# Designing a minibinder for a DUF302 protein

The target is a bacterial DUF302 domain-containing protein.

Target sequence: MLTLSALLLENGLPNLPVLLIEPHRNPGGVWRIKFSYETGEPLSMSADQASTMASNLHEIGEAELADEVDGAIKSAARYASM

Starting binder: MDETKEIARQALLIYAHYRYSKNNHAPSITKETVRKFLSAFMGGFDLEFDEEQFLEVYREFFE

Structure prediction before any mutation:
Amino acid sequence: MLTLSALLLENGLPNLPVLLIEPHRNPGGVWRIKFSYETGEPLSMSADQASTMASNLHEIGEAELADEVDGAIKSAARYASM
Amino acid sequence: MDETKEIARQALLIYAHYRYSKNNHAPSITKETVRKFLSAFMGGFDLEFDEEQFLEVYREFFE
């Protein structure tokens, strides 16, 4: 059985460490949610976009990933209030 | 170029990193599992992402 993870391993990503989902402040002072991993280009989205994505992830049963996204949203809101 | 396709490609790499780091061995990720994830992820961007675009991106990872 081929899997996406197995394909990534065969393409030289055997020690992929950690997906980071974290609040990120743009140069304009706006907090966004950033998705990154060590060797890839990051993706970022607004807190509203991240909230929609987390809701969709819950619907498909990816609750753990959705919770990580929700946590980053809460952190971004807290940092924005400082 | 096709910014939607690039976002989808990066989303797949993010998902694979997540699933790999969650398990100590390659999890069973099927075409349907990938389809569901990409639909959920791309919905956050409010981007059109149809079946043909999905198949094109999926094929790039398995060809």
């Amino acid at each position: 059985m081929l899997t996406l993870s197995a394909l990534l391993l065969e393409n030289g990503l055997p020690n992929l460490p950690v997906l980071l989902i974290e609040p990120h402040r743009n140069p304009g002072g706006v907090w966004r949610i950033k998705f990154s991993y060590e060797t890839g280009e990051p993706l970022s989205m607004s807190a509203d976009q991240a909230s929609t994505m987390a809701s969709n992830l819950h619907e498909i049963g990816e609750a753990e990933l959705a919770d990580e996204v929700d946590g980053a949203i809460k952190s971004a809101a807290r940092y924005a209030s400082m | 170029m096709d910014e939607t396709k690039e976002i989808a490609r990066q989303a797949l790499l993010i998902y694979a990193h997540y699933r790999y780091s969650k398990n100590n061995h390659a999890p069973s990720i099927t075409k349907e599992t990938v389809r569901k994830f990409l639909s959920a992820f791309m919905g956050g961007f409010d981007l059109e992402f149809d079946e043909e675009q999905f198949l094109e991106v999926y094929r790039e990872f398995f060809e």

Every structure and binding outcome here comes from computation, and none from experiment.

## The binder's helical faces

Round 1. True or false: I14V/Y18W, both in the binder's helix 1, would cost it some binding.

Prediction: False; binding is retained. The smaller Val14 keeps Ile14's contacts with target Leu19 and Tyr37 and trades target Leu43 for Phe35. Trp18, like Tyr18, lies against target Leu19 and Leu65, but hydrogen-bonds to target Glu68 instead of the Leu65 backbone. The starting design remains the incumbent, the best so far.

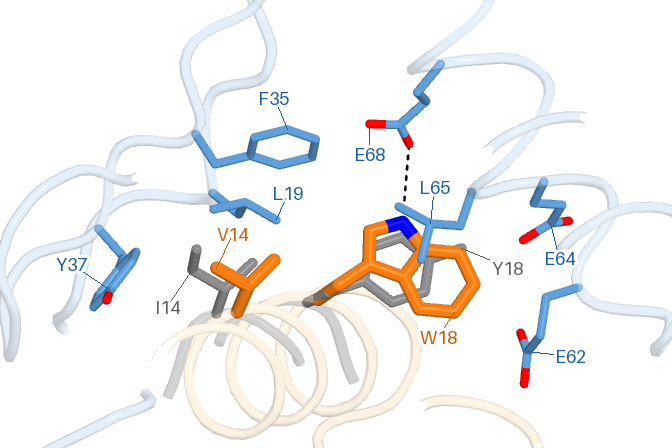
Y18W and I14V, with old side chains gray and new ones orange, beside target Leu19, Phe35, Tyr37, Leu65 and Glu68 in blue. Dashes in these pictures mark polar contacts in a single prediction; the discussion ignores those that don't recur across predictions.

Round 2. Is binding preserved, improved or reduced after A40L/F61L, in helices 2 and 3?

Prediction: Reduced. In the incumbent, Ala40 sits close enough for its backbone to hydrogen-bond to target Asn56, and Phe61 rests on target Leu7. Leucine may crowd position 40, but the variant cannot be placed reliably on the target, so there are no new contacts to check.

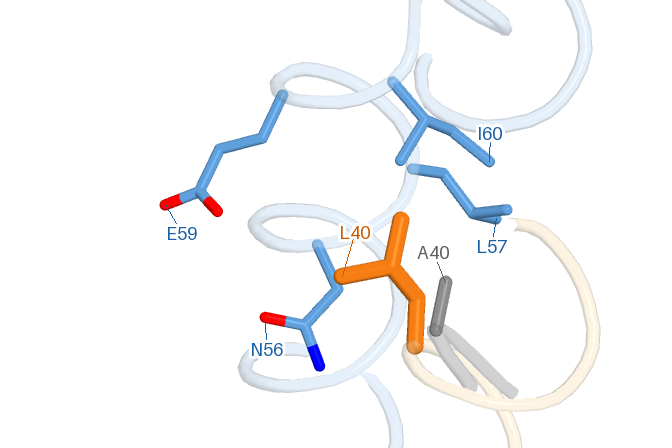
A40L, overlaid on the earlier pose, near target Asn56, Leu57, Glu59 and Ile60.

Round 3. Would Y15R/Y18W, both in helix 1, bind less well than the incumbent?

Prediction: No, about as well. Tyr15's hydrogen bond to target Glu62 becomes a salt bridge from Arg15, plausibly an even trade at an acidic partner. Trp18 reaches target Glu64 and Glu68, while other contacts lapse, including Gln10's with target Leu43. Neither change is kept.

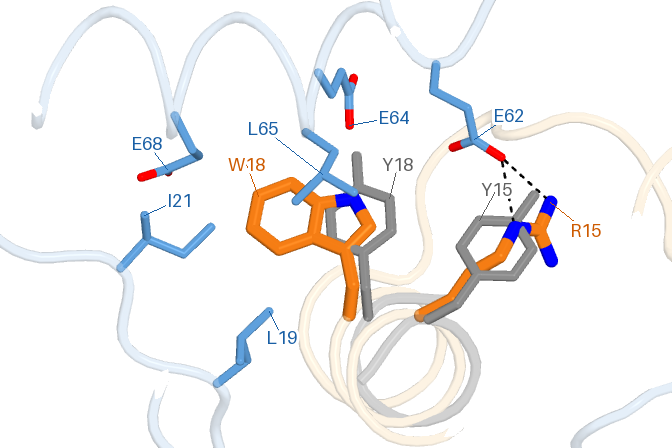
Y18W and Y15R near target Leu19, Glu62, Glu64, Leu65 and Glu68.

Round 4. True or false: Y15F/G44A, in helices 1 and 2, would weaken binding.

Prediction: False; binding holds. Lacking a hydroxyl, Phe15 loses the hydrogen bond to target Glu62 and only grazes it. Ala44 sets a methyl against target Met53, which glycine hardly reaches. The loss and gain may cancel, or both may be minor. The incumbent stays.

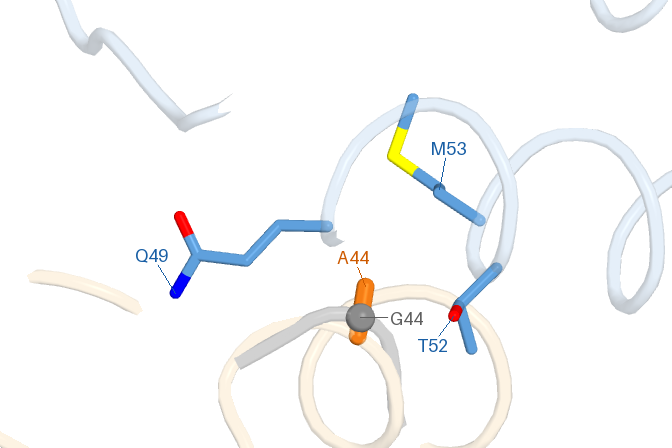
G44A beside target Gln49, Thr52 and Met53.

Round 5. Do the helix 1 changes I14F/A16K preserve, improve or reduce binding?

Prediction: They preserve it. The binder shifts, with Phe14 keeping target Leu19 but leaving target Tyr37 and Leu43 for Ile21, Phe35 and Ser36. Lys16 gives up alanine's contact with target Leu4 and finds no lasting partner. Position 14 seems to accept several hydrophobic sizes, but the pair is not adopted.

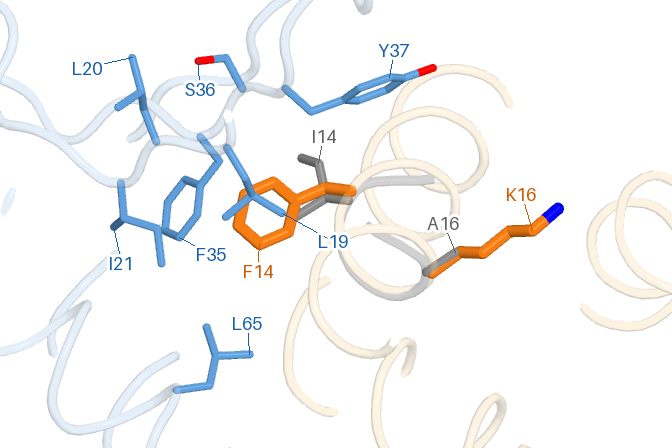
I14F and A16K with target Leu19, Ile21, Phe35, Ser36 and Tyr37.

## Along helices 1 and 2

Round 6. Would S21Q/F45Y bind less well than the incumbent?

Prediction: No, it would bind better. In helix 2, Tyr45 keeps phenylalanine's contact with target Met45 and adds a hydrogen bond to the backbone of target Ser44. In helix 1, Ser21 skims target Pro17, and the longer Gln21 also brushes target Val18 and Leu19. Tyr18 loses its backbone partner at target Leu65. The added hydroxyl is a plausible benefit, though neither change is tested alone. Both are carried forward.

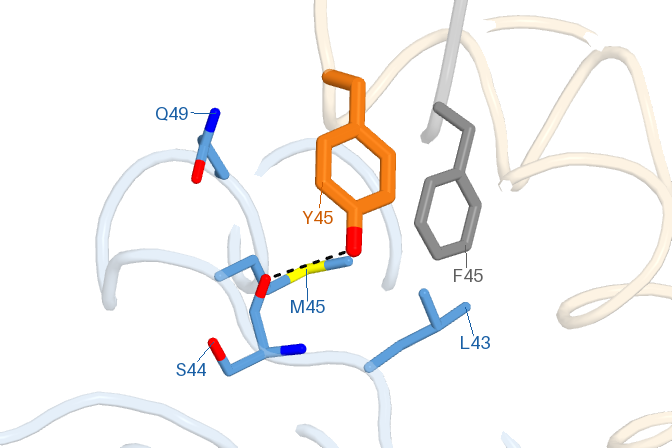
F45Y beside target Leu43, Ser44, Met45 and Gln49.

Round 7. True or false: Y18W/A40N would cost the binder some binding.

Prediction: True, and the loss is large. Trp18 again hydrogen-bonds to target Glu68. Asn40 touches target Asn56 without Ala40's backbone hydrogen bond, the binder shifts, and Lys22's salt bridge moves from target Glu64 to Glu68. Since Trp18 is tolerated in earlier pairs, suspicion falls on extra bulk at position 40.

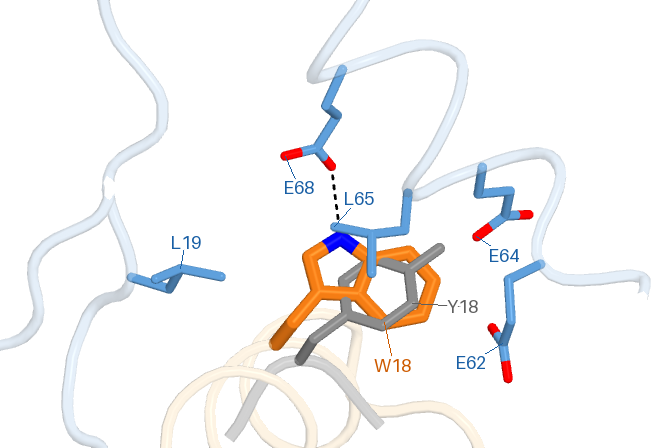
Y18W, with the old binder overlaid on the new pose, near target Leu19, Glu64, Leu65 and Glu68.

Round 8. Is binding preserved, improved or reduced following L13F/G43Y?

Prediction: Reduced. In helix 1, Phe13 keeps leucine's contact with target Tyr37 and adds target Leu7. In helix 2, Tyr43 leans on target Thr52, which glycine only skims. However, Ala40's backbone hydrogen bond to target Asn56 disappears, so the added rings may disturb the close fit of helix 2.

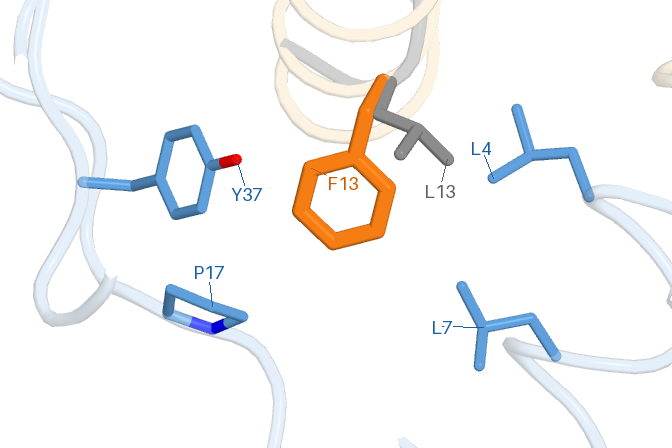
L13F, with the old binder overlaid on the new pose, near target Leu4, Leu7, Pro17 and Tyr37.

## The middle of helix 1 and its surroundings

Round 9. Would H17V/A26L bind less well than the incumbent?

Prediction: No, better. His17 rests against target Tyr37, whereas Val17 also meets target Pro17 and Leu19. In the loop after helix 1, Leu26 reaches target Leu4, Ser5 and Leu8, where alanine has no stable partner. Both changes bring nonpolar side chains to largely nonpolar surfaces, so either could contribute. This variant becomes the incumbent.

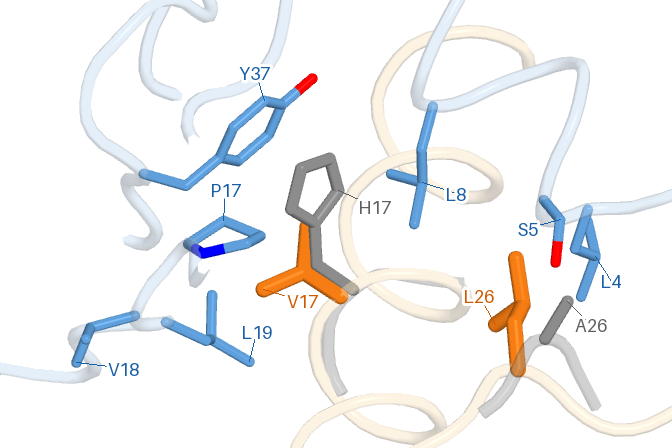
H17V and A26L, with the old binder overlaid on the new pose, near target Leu4, Leu8, Pro17, Leu19 and Tyr37.

Round 10. True or false: Q10F/G44T, in helices 1 and 2, would weaken binding.

Prediction: True, by a wide margin. Phe10 keeps glutamine's contact with target Leu43 and adds target Tyr37 and Pro42, while Thr44 presses on target Met53. Yet Ile14 parts from target Leu43, and Val17 from target Tyr37. The larger side chains may gain their contacts at their neighbours' expense.

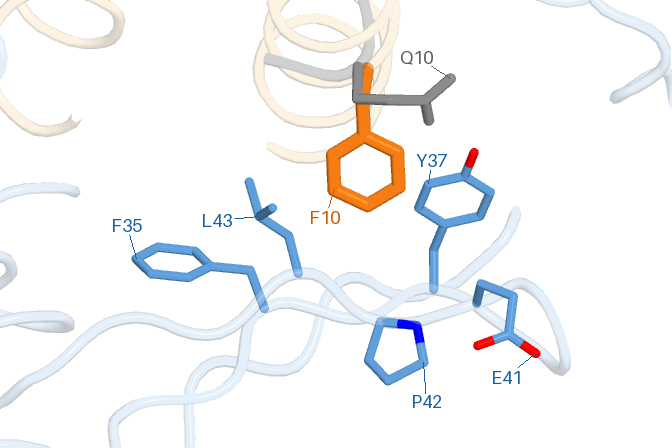
Q10F beside target Tyr37, Glu41, Pro42 and Leu43.

Round 11. Does V17F/F62M, in helices 1 and 3, preserve, improve or reduce binding?

Prediction: It reduces binding greatly. The binder adopts a different pose. Phe17 has no lasting contact to replace valine's with target Pro17, Leu19 and Tyr37, and position 62 moves from target Leu4 to target Leu13. A phenyl ring may be too large for valine's niche, though Met62 could share the blame.

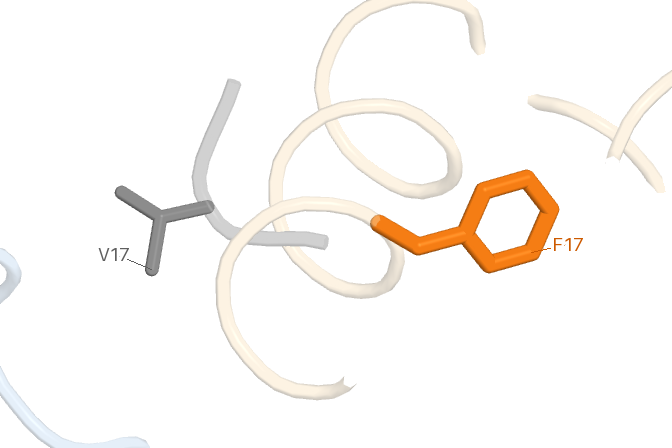
V17F, with the old binder overlaid on the new pose and no target residue near enough to draw.

Round 12. Would V17W/Y20N, both in helix 1, bind less well than the incumbent?

Prediction: Yes, far less well. Trp17 spreads over target Leu8 and Leu16 through Leu19 but leaves target Tyr37. Asn20 gives up tyrosine's contact with target Leu16 and hydrogen-bonds to target Ser5 and Asn15. Gln21 loses a hydrogen bond that it makes in the incumbent to the backbone of target Leu19. Bulk at 17 may again disrupt the fit, and losing the ring at 20 may also matter.

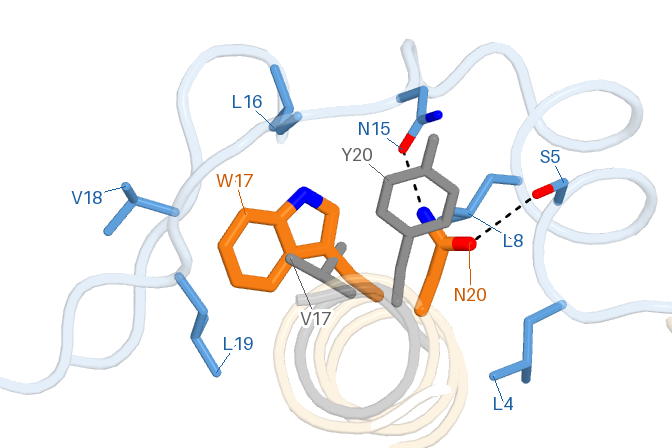
V17W and Y20N near target Ser5, Leu8, Asn15, Leu16 and Leu19.

## Around target Leu7, Met45 and Met53

Round 13. True or false: G44A/F61I, in helices 2 and 3, would cost some binding.

Prediction: False; binding is retained. Ala44 turns glycine's faint contacts with target Thr52 and Met53 into firmer ones. Ile61 leaves phenylalanine's place on target Leu7 and only brushes the target's N-terminus, suggesting that the ring is dispensable. The incumbent is unchanged.

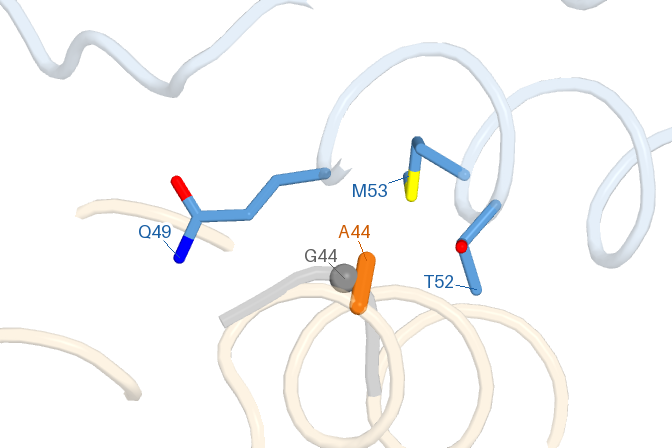
G44A near target Gln49, Thr52 and Met53.

Round 14. Is binding preserved, improved or reduced after L13H/Y18L, both in helix 1?

Prediction: Sharply reduced. His13 trades leucine's contact with target Leu7 for target Asn11 and hydrogen-bonds to target Tyr37. Leu18 still meets target Leu65, as tyrosine does, and also target Leu19. These contacts do not explain the drop, although position 18 may prefer an aromatic ring.

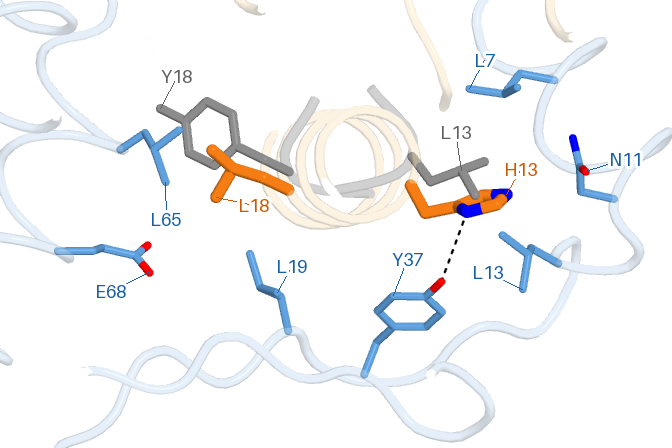
L13H and Y18L with target Leu7, Asn11, Leu19, Tyr37 and Leu65.

Round 15. Would P27I/Y45S bind less well than the incumbent?

Prediction: Yes, less well. In the loop, Ile27 forms a backbone-to-backbone hydrogen bond with target Leu4, where proline has no regular partner. In helix 2, Ser45 makes a backbone hydrogen bond to target Gln49 but loses tyrosine's hold on target Ser44 and Met45. That loss plausibly outweighs the new bonds.

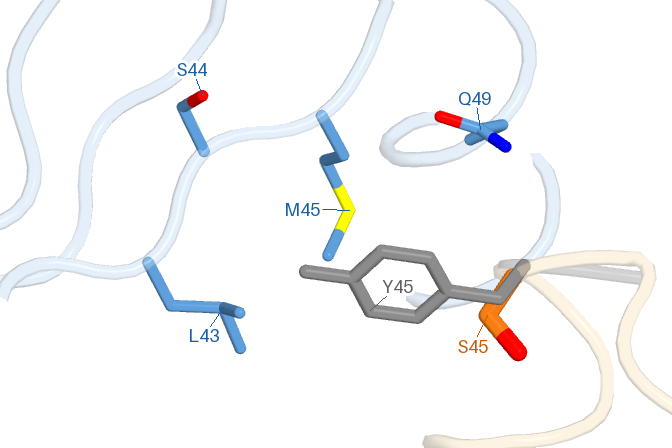
Y45S beside target Leu43, Ser44, Met45 and Gln49.

Round 16. True or false: L13R/F61I, in helices 1 and 3, would weaken binding.

Prediction: False; binding improves. Both positions let go of target Leu7. Arg13 stays against target Tyr37, and Ile61 merely grazes target Leu2. Meanwhile Phe37 gains target Leu65 and Phe41 gains target Phe35, so helix 2 may sit more snugly. Arginine can lie favorably along an aromatic ring, and the neutral pairing of F61I with G44A points toward Arg13 without isolating it. Both changes join the incumbent.

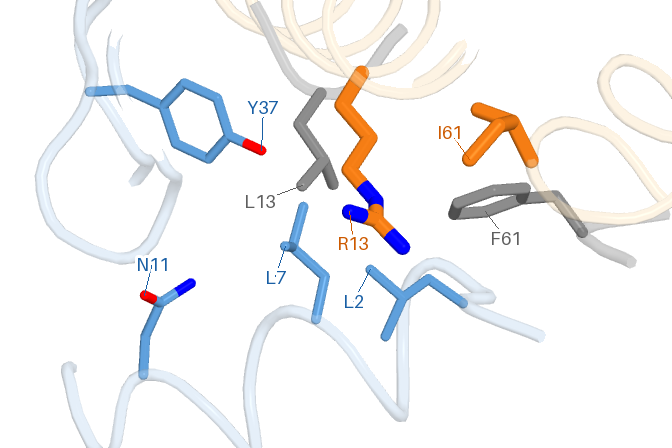
L13R and F61I with target Leu2, Leu7, Asn11 and Tyr37.

## Around target Leu43 and Glu62

Round 17. Do the helix 1 changes A11G/Y15W preserve, improve or reduce binding?

Prediction: They reduce it greatly. Gly11 loses alanine's light touch on target Leu43, while Trp15 hydrogen-bonds to target Glu62 just as tyrosine does. Elsewhere, Gln10, Lys36 and Phe37 lose target Leu43, Ile60 and Leu65, respectively. Glycine may loosen the helix, or the larger ring may displace its neighbours.

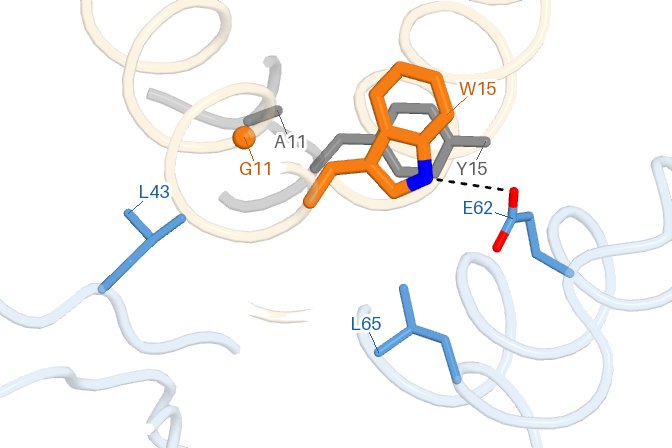
Y15W and A11G with target Leu43, Glu62 and Leu65.

Round 18. Would Y15W/F41L, in helices 1 and 2, bind less well than the incumbent?

Prediction: Yes, far less well. Phe41 nestles among target Phe35, Leu43, Met45 and Met53, of which Leu41 reaches only Met53. Trp15 here loses the hydrogen bond to target Glu62. An underfilled hydrophobic patch is a likely cause, but either change could contribute.

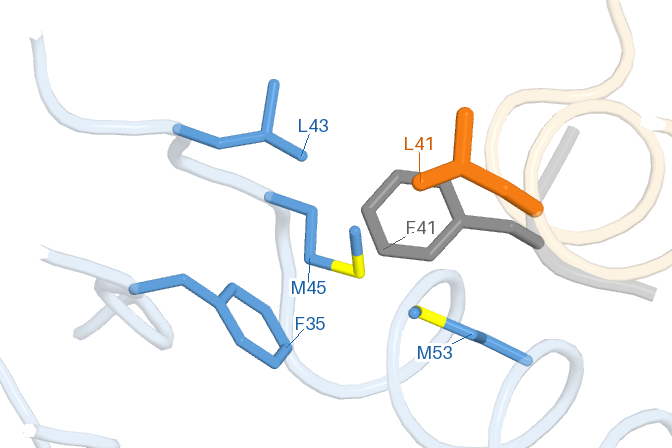
F41L among target Phe35, Leu43, Met45 and Met53.

Round 19. True or false: F41L/G43D, both in helix 2, would cost some binding.

Prediction: True, a great deal. Leu41 again keeps only target Met53, and Ala40 again parts from target Leu57. Asp43 hydrogen-bonds to target Asn56, which glycine only skims. The repeated loss alongside a different partner change strengthens the inference that the ring at 41 matters.

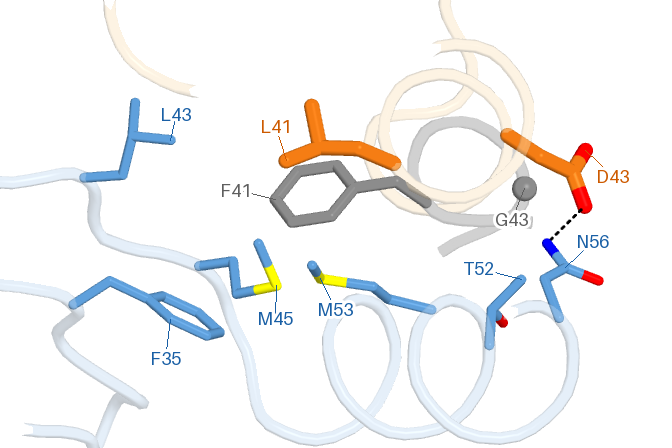
F41L and G43D near target Phe35, Leu43, Met45, Met53 and Asn56.

## The whole interface

The best design comes from round 16 and carries L13R/H17V/S21Q/A26L/F45Y/F61I. It is predicted to bind far better than the start, and its interface is modelled with confidence.

Final binder: MDETKEIARQALRIYAVYRYQKNNHLPSITKETVRKFLSAFMGGYDLEFDEEQFLEVYREIFE

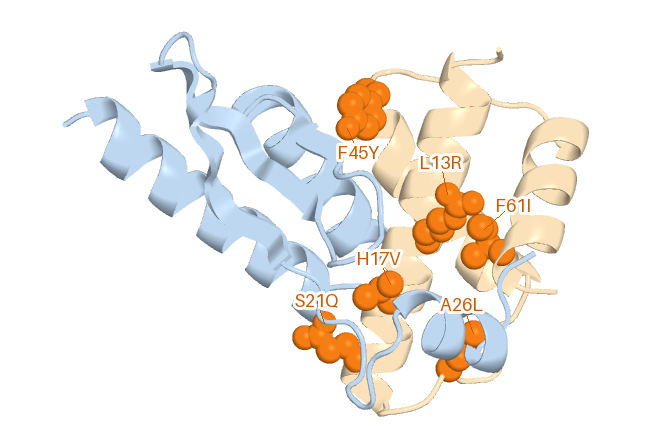
The final complex, with the target pale blue, the binder pale orange and side chains that differ from the start as orange spheres.

On the binder's helix 2, the predictions favor aromatic side chains against the target's hydrophobic surface. Phe41 spans target Phe35, Leu43, Met45 and Met53, and Tyr45 covers target Met45 while hydrogen-bonding to the backbone of target Ser44. Phe37, never varied, meets target Leu57 and Leu65. Small residues are favored where this helix runs close to the target: alanine at 40, glycine at 43, and glycine or alanine at 44.

On helix 1, they favor a hydrophobic residue at 14 and a compact valine at 17, facing target Leu19 and Tyr37, with Arg13 alongside and an aromatic ring at 18 against target Leu65. Polar contacts border this patch: Gln21 with the backbone of target Leu19, Lys22 with target Glu64, and Tyr15 with target Glu62, though arginine and phenylalanine are also tolerated at 15.

Because all changes come in pairs, what to avoid is an inference. The predictions disfavor designs with large rings at 10 or 17, tryptophan at 15, glycine at 11, larger residues at 40 or 43, threonine at 44, or no ring at 18, 20, 41 or 45. Above all, they favor new contacts that leave the existing hydrophobic fit intact.